# Designing a minibinder against muconolactone delta-isomerase

The target is muconolactone delta-isomerase from Nitrososphaera.

Target sequence: MLFLVIDTVKLEFVGPEVAVAQMKMLQQTFATYQELKEQGKIKFAYAFADSPGGIIVLDVASNDELQQVLFLLPSMPLVQRTVRPLTEIKSVEGIVSELQTIVSSMPNPEKKG

Starting minibinder: SLRERGRAFAELLRRSPEARRRYDEDRRRLGDRYAVLRIDGTLYVARQLPGDPDAFVVHAFPA

Predicted structure:
């Protein structure tokens, strides 16, 4: 089962000891990503180029496993998270083919330039 | 395991009013999301599981 996980990092600076804990939690999260990737449970992981955060694509066996992986990540209290289930593009392929047939039967004002 | 560490942390809070006070104080400072405690040079980050007041996830970072 595939899930897209989108994390936006949100940090509150309350003092130097909390800041150290936050950095260690993020470092441990990246180390955990490598372990999960080696186990085949993370398909992809990328950081945002323009803001603190990133995405992972998880391949897990159940919703229970999804919850276990995500809740146990050290980053959990440091991020705003969105989780979206994924499906294969071919699952919607019939809809796309139907739309292409409809569009092809319509007049095209820009074709034949 | 993280579950075993979480249970040990819950037991610590039950047995030590000082540990409970430190946890509650740090948690309030951090928007009730987690607490940060230093014990014998080790930095602990603890958070409660939803729906169970005796369930914790605890991460430990040695000095």

All structures and binding effects here are predictions, computed from modelled interfaces rather than measured.

## The binder's second helix and its surroundings

The first candidate has phenylalanine in place of Leu30, in the binder's second helix. The starting sequence, our working design, cannot be placed reliably on the target, so the leucine has no assignable contacts. With this substitution, binding is expected to decrease. The variant's placement is also uncertain, leaving no structural explanation.

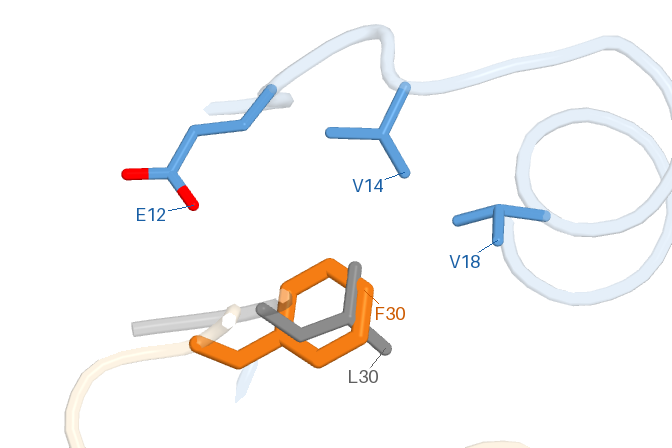
Phenylalanine in place of Leu30 near target Glu12, Val14 and Val18, with the old side chain gray, the new one orange and the target's residues blue. Here and below, any dashes link polar atoms that lie close in one sampled model; the description keeps to bonds found in a majority of the models.

The next candidate combines tryptophan in place of Leu2 in the first helix, alanine in place of Leu30, and histidine in place of Tyr34 in a loop. The old residues' partners are unknown. This variant is predicted to engage the target less strongly than the working design. It too lacks a dependable binding mode, and no single substitution can be blamed.

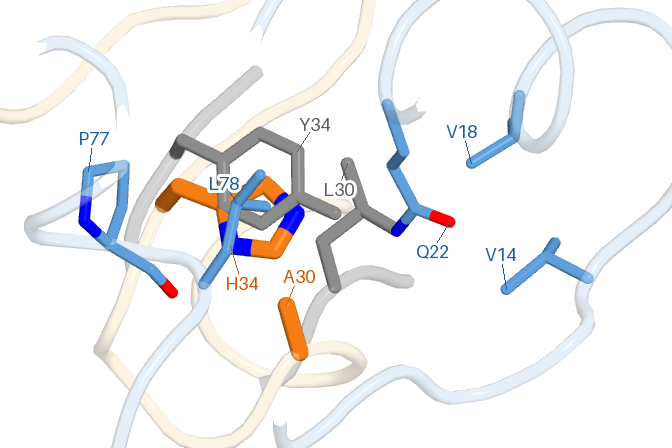
Histidine in place of Tyr34 and alanine in place of Leu30, with target Val14, Val18, Gln22, Pro77 and Leu78.

On the binder's strands, consider lysine in place of Arg38, phenylalanine in place of His59 and tyrosine in place of Phe61, again with no established contacts to start from. Together they reduce predicted affinity. Each keeps a charge or a ring, but the model stays too uncertain to show what matters.

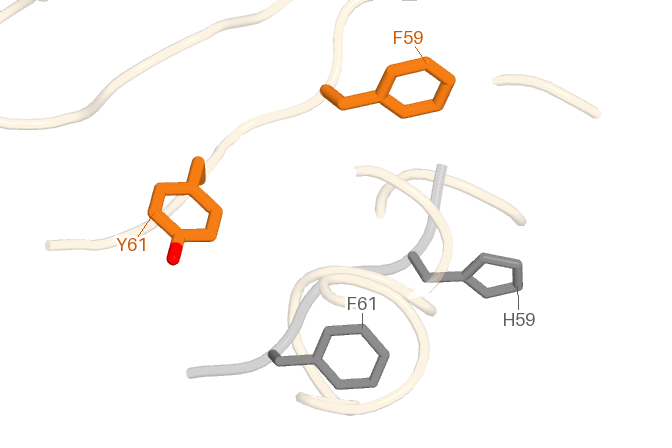
Tyrosine in place of Phe61 and phenylalanine in place of His59, with the old binder laid onto the new pose and no target residue near enough to draw.

Now take threonine in place of Leu30, whose partners remain undefined. The modelled interaction is strengthened, and this becomes the working design. The binder now settles into a definite position, although Thr30 makes no consistent contact with the target. A smaller, more polar side chain may let neighbouring residues seat themselves better.

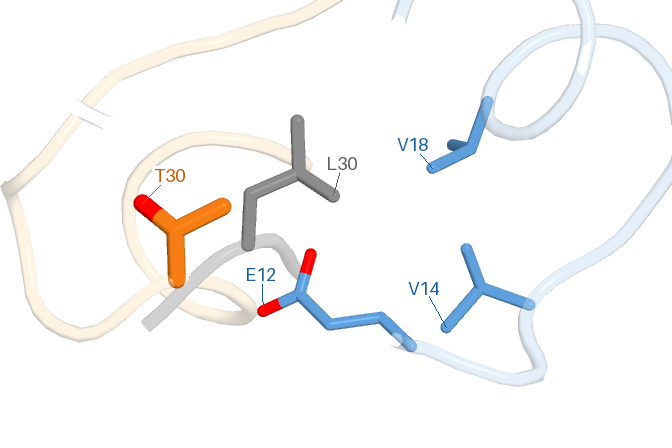
Threonine in place of Leu30, with target Glu12, Val14 and Val18.

## The strands and their flanking loops

In the binder's first strand, Arg38 forms a salt bridge with target Glu17. The candidate has histidine in place of Arg38. Taken on its own, this appears to disfavor binding in the model, and the placement becomes unreliable. Histidine is shorter and mostly uncharged at neutral pH, so it probably cannot maintain the ion pair.

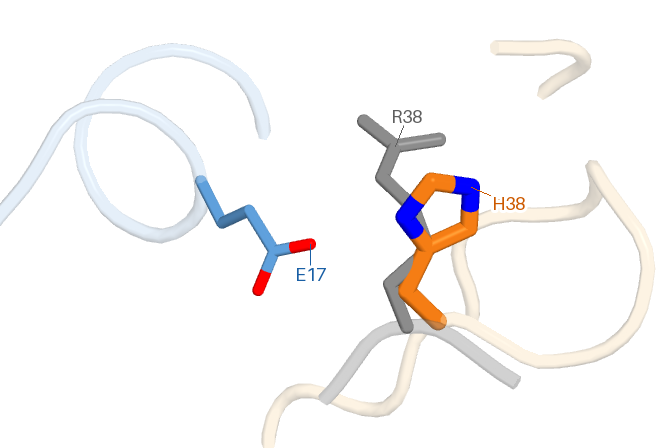
Histidine in place of Arg38, with target Glu17.

Next come glycine in place of Thr30, isoleucine in place of Tyr34 and phenylalanine in place of Val45. Thr30 has no steady partner, Tyr34 hydrogen-bonds to target Glu12 and rests against Pro77 and Leu78, and Val45, in the second strand, meets target Ala21 and Met25. Against the working design, the prediction is far worse, with no clear binding mode. A loosened helix, a lost hydrogen bond or crowding at position 45 could each contribute.

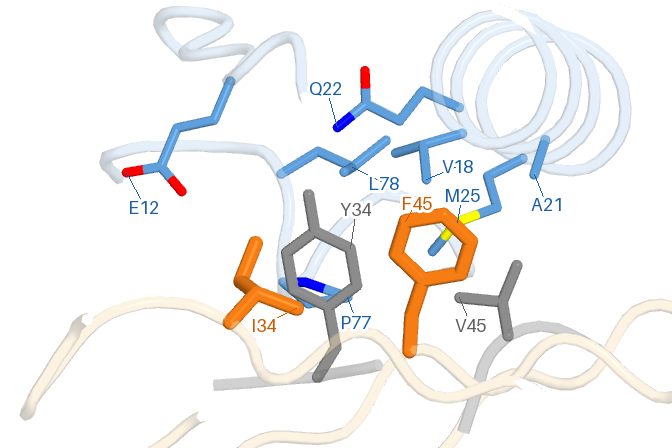
Isoleucine in place of Tyr34 and phenylalanine in place of Val45, with target Glu12, Val18, Ala21, Gln22, Met25, Pro77 and Leu78.

The binder's loop residue Leu49 lies against target Phe71. With tyrosine in place of Leu49, binding is expected to increase, and the substitution joins the working design. Tyr49 keeps the same partner, so any gain may lie in the quality of the contact: an aromatic ring offers Phe71 a broader, flatter surface.

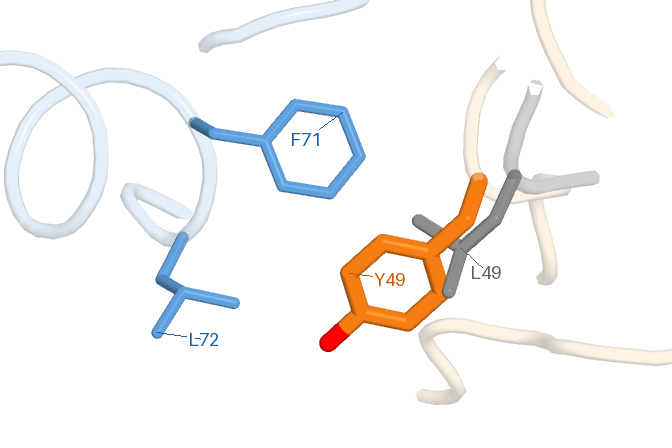
Tyrosine in place of Leu49, with target Phe71 and Leu72.

Another candidate carries methionine in place of Tyr34, threonine in place of Arg47 and isoleucine in place of Phe61. Tyr34 here hydrogen-bonds to target Glu12 and Gln22 and touches Pro77 and Leu78. Arg47, in the second strand, hydrogen-bonds to the backbone of target Phe71 and leans on Met76 and Pro77, while Phe61, in the third, covers target Lys24 and Met25. The variant is predicted to engage the target far less strongly, and its position becomes uncertain. Three well-connected side chains change at once, so their shares of the loss cannot be separated.

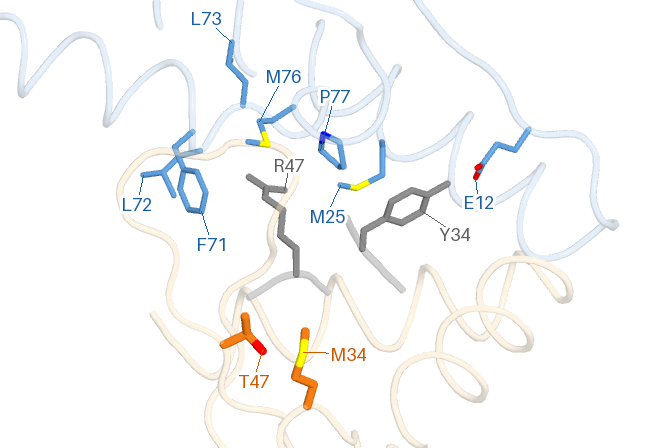
Methionine in place of Tyr34 and threonine in place of Arg47, with the variant laid onto the earlier pose beside target Glu12, Met25, Phe71, Leu72, Leu73, Met76 and Pro77.

Leu43, in the binder's second strand, sits against target Val20 and Ala21. Aspartate in place of Leu43 sharply reduces predicted affinity, and no reliable complex emerges. This small hydrophobic patch offers a carboxylate nothing in return for shedding its water, and nearby target Glu17 may repel it.

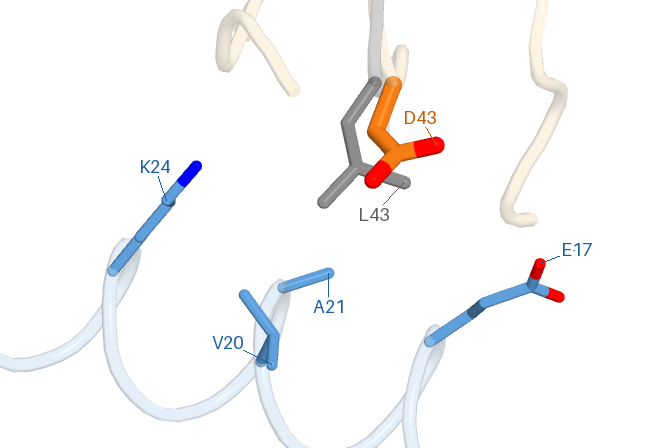
Aspartate in place of Leu43, with target Glu17, Val20, Ala21 and Lys24.

## From the second helix across the sheet

The binder's Thr30 only grazes target Glu12. Leucine in place of Thr30 restores the original residue, and the modelled interaction is weakened. Leu30 does reach target Val14 and Val18, while binder Leu43 gains target Glu17 and Phe61 gains target Gln28. However, target Glu12 loses its salt bridge with binder Arg29 and its hydrogen bond with Tyr34. The larger side chain may shift the binder, at a cost that the added packing does not repay.

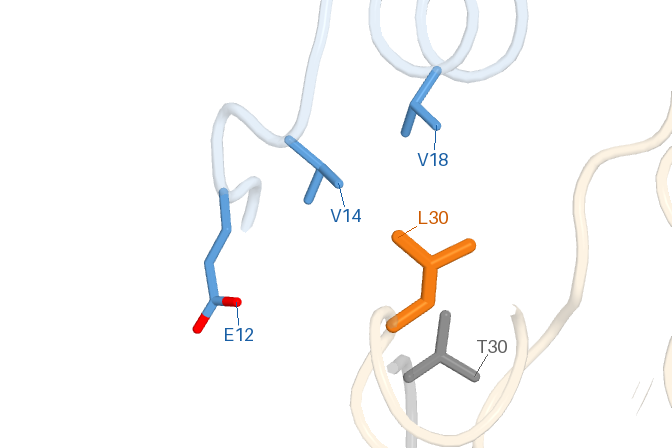
Leucine in place of Thr30, with target Glu12, Val14 and Val18.

The following candidate has tyrosine in place of Arg47, the residue that bonds to the backbone of target Phe71 and touches Met76 and Pro77. By itself, this appears to disfavor binding in the prediction, so arginine stays. Tyr47 retains those contacts, adds a hydrogen bond to the backbone of target Leu73 and presses against Phe71. Elsewhere, binder Leu43 loses target Val20 and Val45 loses target Ala21. The ring seems to suit its own site while, in this setting, disturbing the rest of the strand.

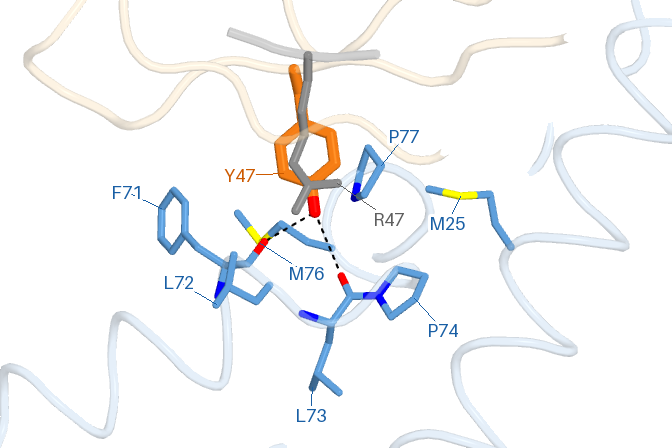
Tyrosine in place of Arg47, with target Met25, Phe71, Leu72, Leu73, Pro74, Met76 and Pro77.

The binder's Phe61 lies over target Lys24 and Met25. With glutamine in place of Phe61, the computed result falls far below the working design, and the binding mode is no longer clear. Methionine and the carbon chain of lysine form a nonpolar surface, which a ring probably covers much better than a flexible amide.

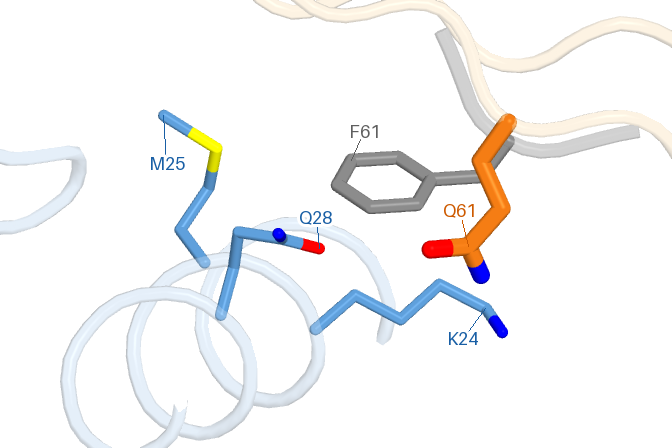
Glutamine in place of Phe61, with the variant laid onto the earlier pose beside target Lys24, Met25 and Gln28.

Consider phenylalanine in place of Leu2, leucine in place of Arg38 and glutamine in place of Leu43. The old residues respectively touch target Leu72, pair with Glu17, and rest on Val20 and Ala21. Once all three are changed, binding is expected to decrease greatly, and the binder cannot be placed with confidence. Losing the salt bridge and putting a polar group on a hydrophobic patch are both plausible causes, though neither is isolated here.

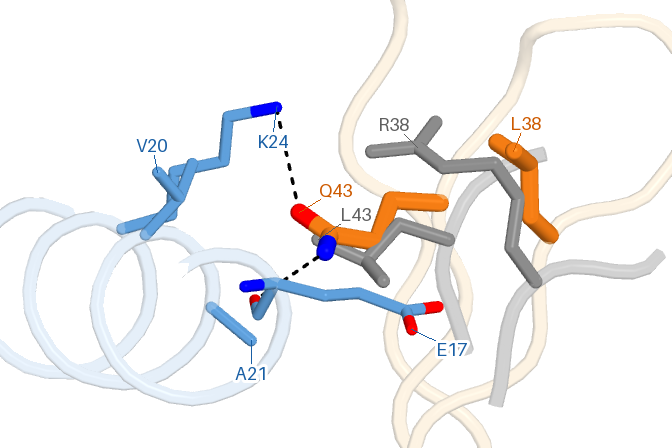
Glutamine in place of Leu43 and leucine in place of Arg38, with target Glu17, Val20, Ala21 and Lys24.

Phenylalanine in place of Leu43 keeps a hydrophobic residue at the position facing target Val20 and Ala21. This variant is predicted to engage the target far less strongly than the working design, again without a settled position. Hydrophobicity alone seems insufficient: the rigid ring may be too bulky to fit against the target's helix.

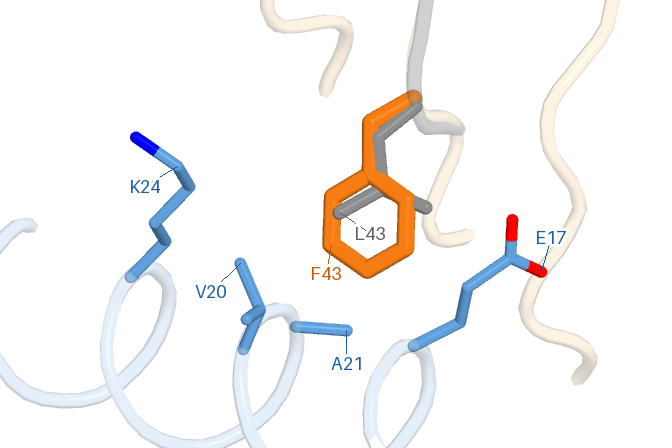
Phenylalanine in place of Leu43, with the variant laid onto the earlier pose beside target Glu17, Val20, Ala21 and Lys24.

## Around target Pro77 and along the binder's second helix

This candidate combines glycine in place of Asp32, tyrosine in place of Arg47 and arginine in place of Pro50. Asp32, in a loop, has no regular partner. Arg47 holds the backbone of target Phe71 and touches Met76 and Pro77, and Pro50, in another loop, meets target Phe71. The combination enhances predicted affinity, and all three enter the working design.

Gly32 stays clear of the target, Arg50 keeps the contact with Phe71, and Tyr47 bonds to the backbones of Phe71 and Leu73 while still touching Met76 and Pro77. Binder Arg29 and Arg33 give up their salt bridges to target Glu12, and Arg29 also leaves Val14. Arg33 instead bonds to the backbone of target Met76 and lies against Pro77, and Thr30 reaches target Val18. Since Tyr47 alone was predicted to be unfavorable, the gain presumably depends on one or both loop substitutions, perhaps through a change in loop shape.

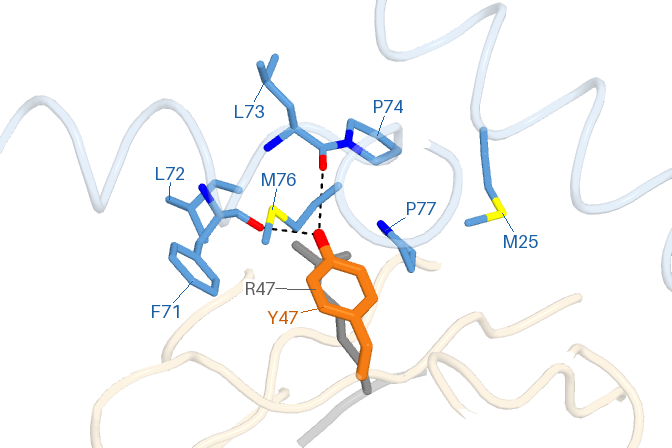
Tyrosine in place of Arg47, with target Met25, Phe71, Leu72, Leu73, Pro74, Met76 and Pro77.

Now try glutamate in place of Tyr47, the residue making those two backbone hydrogen bonds and covering target Met76 and Pro77. The modelled interaction is greatly weakened. Glu47 keeps only Pro77, and binder His59 loses its hydrogen bond to the backbone of target Leu72, although Tyr49 gains contact with that residue. Arginine and tyrosine can both donate hydrogen bonds to backbone carbonyls. A carboxylate cannot, which likely explains much of the loss.

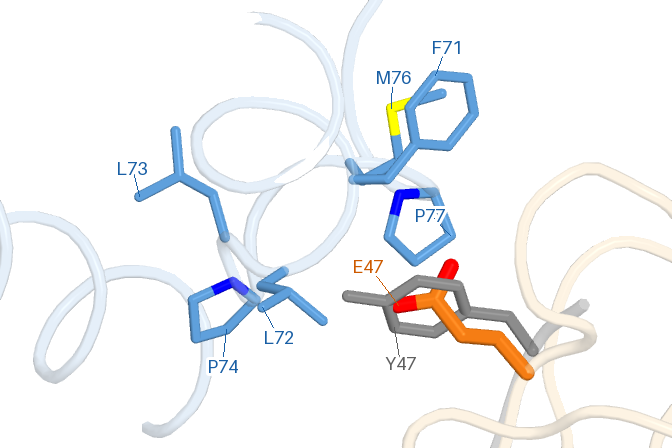
Glutamate in place of Tyr47, with target Phe71, Leu72, Leu73, Pro74, Met76 and Pro77.

The binder's Tyr34 now hydrogen-bonds to target Gln22 and nestles against Met25, Pro77 and Leu78. Taken on its own, isoleucine in place of Tyr34 appears to strongly disfavor binding in the model. Ile34 retains only Pro77. Binder Arg33 and His59 lose their bonds to the target backbone and Leu43 leaves target Val20, while His59 picks up target Met25. Isoleucine lacks both the reach and the hydroxyl of tyrosine, and the scattered losses suggest that Tyr34 helps position the whole binder.

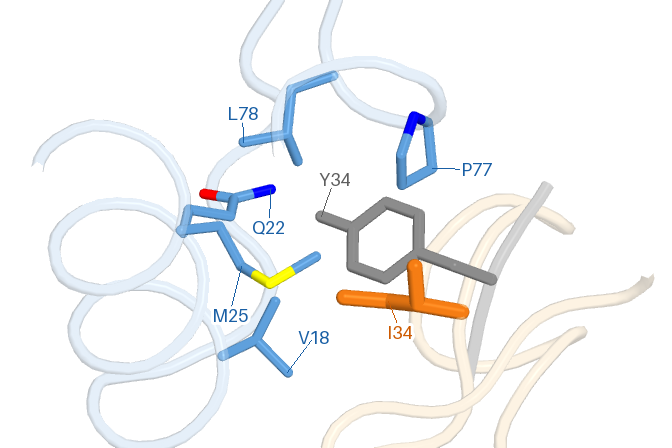
Isoleucine in place of Tyr34, with target Val18, Gln22, Met25, Pro77 and Leu78.

Asp26, in the binder's second helix, makes no persistent contact with the target. With leucine in place of Asp26, the prediction improves on the working design, and the substitution is kept. Leu26 has no steady target partner either, so contacts do not explain the gain. Leucine favors helices more than aspartate does and may stabilize the binder itself.

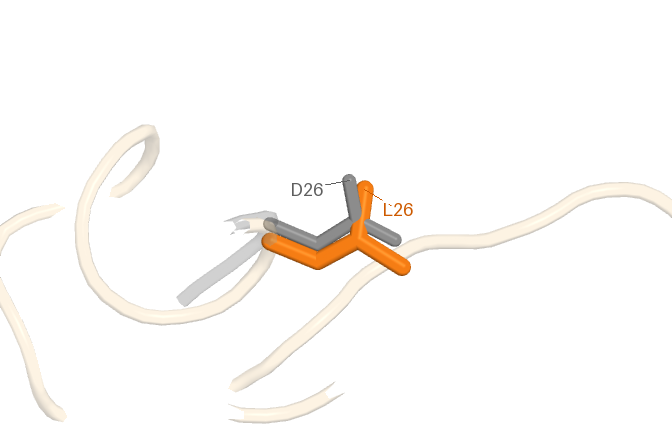
Leucine in place of Asp26, with no target residue near enough to draw.

## What the target asks of a binder

The best design overall carries Leu26, Thr30, Gly32, Tyr47, Tyr49 and Arg50. It is predicted to bind far better than the starting sequence, with a confidently modelled interface.

Final sequence: SLRERGRAFAELLRRSPEARRRYDELRRRTGGRYAVLRIDGTLYVAYQYRGDPDAFVVHAFPA

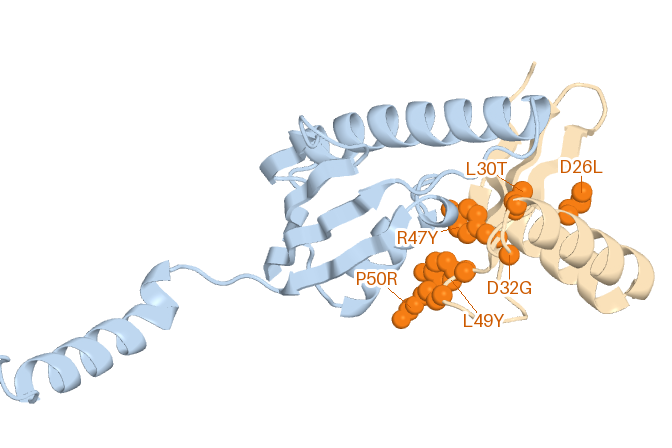
The whole final complex, with the target pale blue, the binder pale orange and the side chains that differ from the start as orange spheres.

Along the target helix running from Glu17 to Gln28, the predictions favor closely fitted nonpolar side chains: leucine at binder position 43 against Val20 and Ala21, and phenylalanine at 61 over Lys24, Met25 and Gln28. Val36 and Val45 add to this packing. A long, positive side chain at 38 pairs with target Glu17. Tyrosine at 34 links this helix to target Pro77 and Leu78, using both ring and hydroxyl.

Around target Phe71 to Pro77, the predictions favor donors to the exposed backbone, supplied by binder Arg33, Tyr47 and His59, and an aromatic ring at 49 against Phe71. Tyr47 is preferred to arginine only in the company of Gly32 and Arg50. In the final model, Arg50 also pairs with target Asp64, and binder Leu2 and Val57 rest on target Leu72. Within the binder's second helix, threonine at 30 and leucine at 26 are favored despite little or no direct contact.

The predictions argue against acidic residues at 43 or 47, an aromatic ring at 43, leucine or phenylalanine at 30, histidine at 38, and giving up the rings at 34 or 61. They also caution against judging a substitution by its own contacts, since a side chain can gain partners while the interface loses them elsewhere.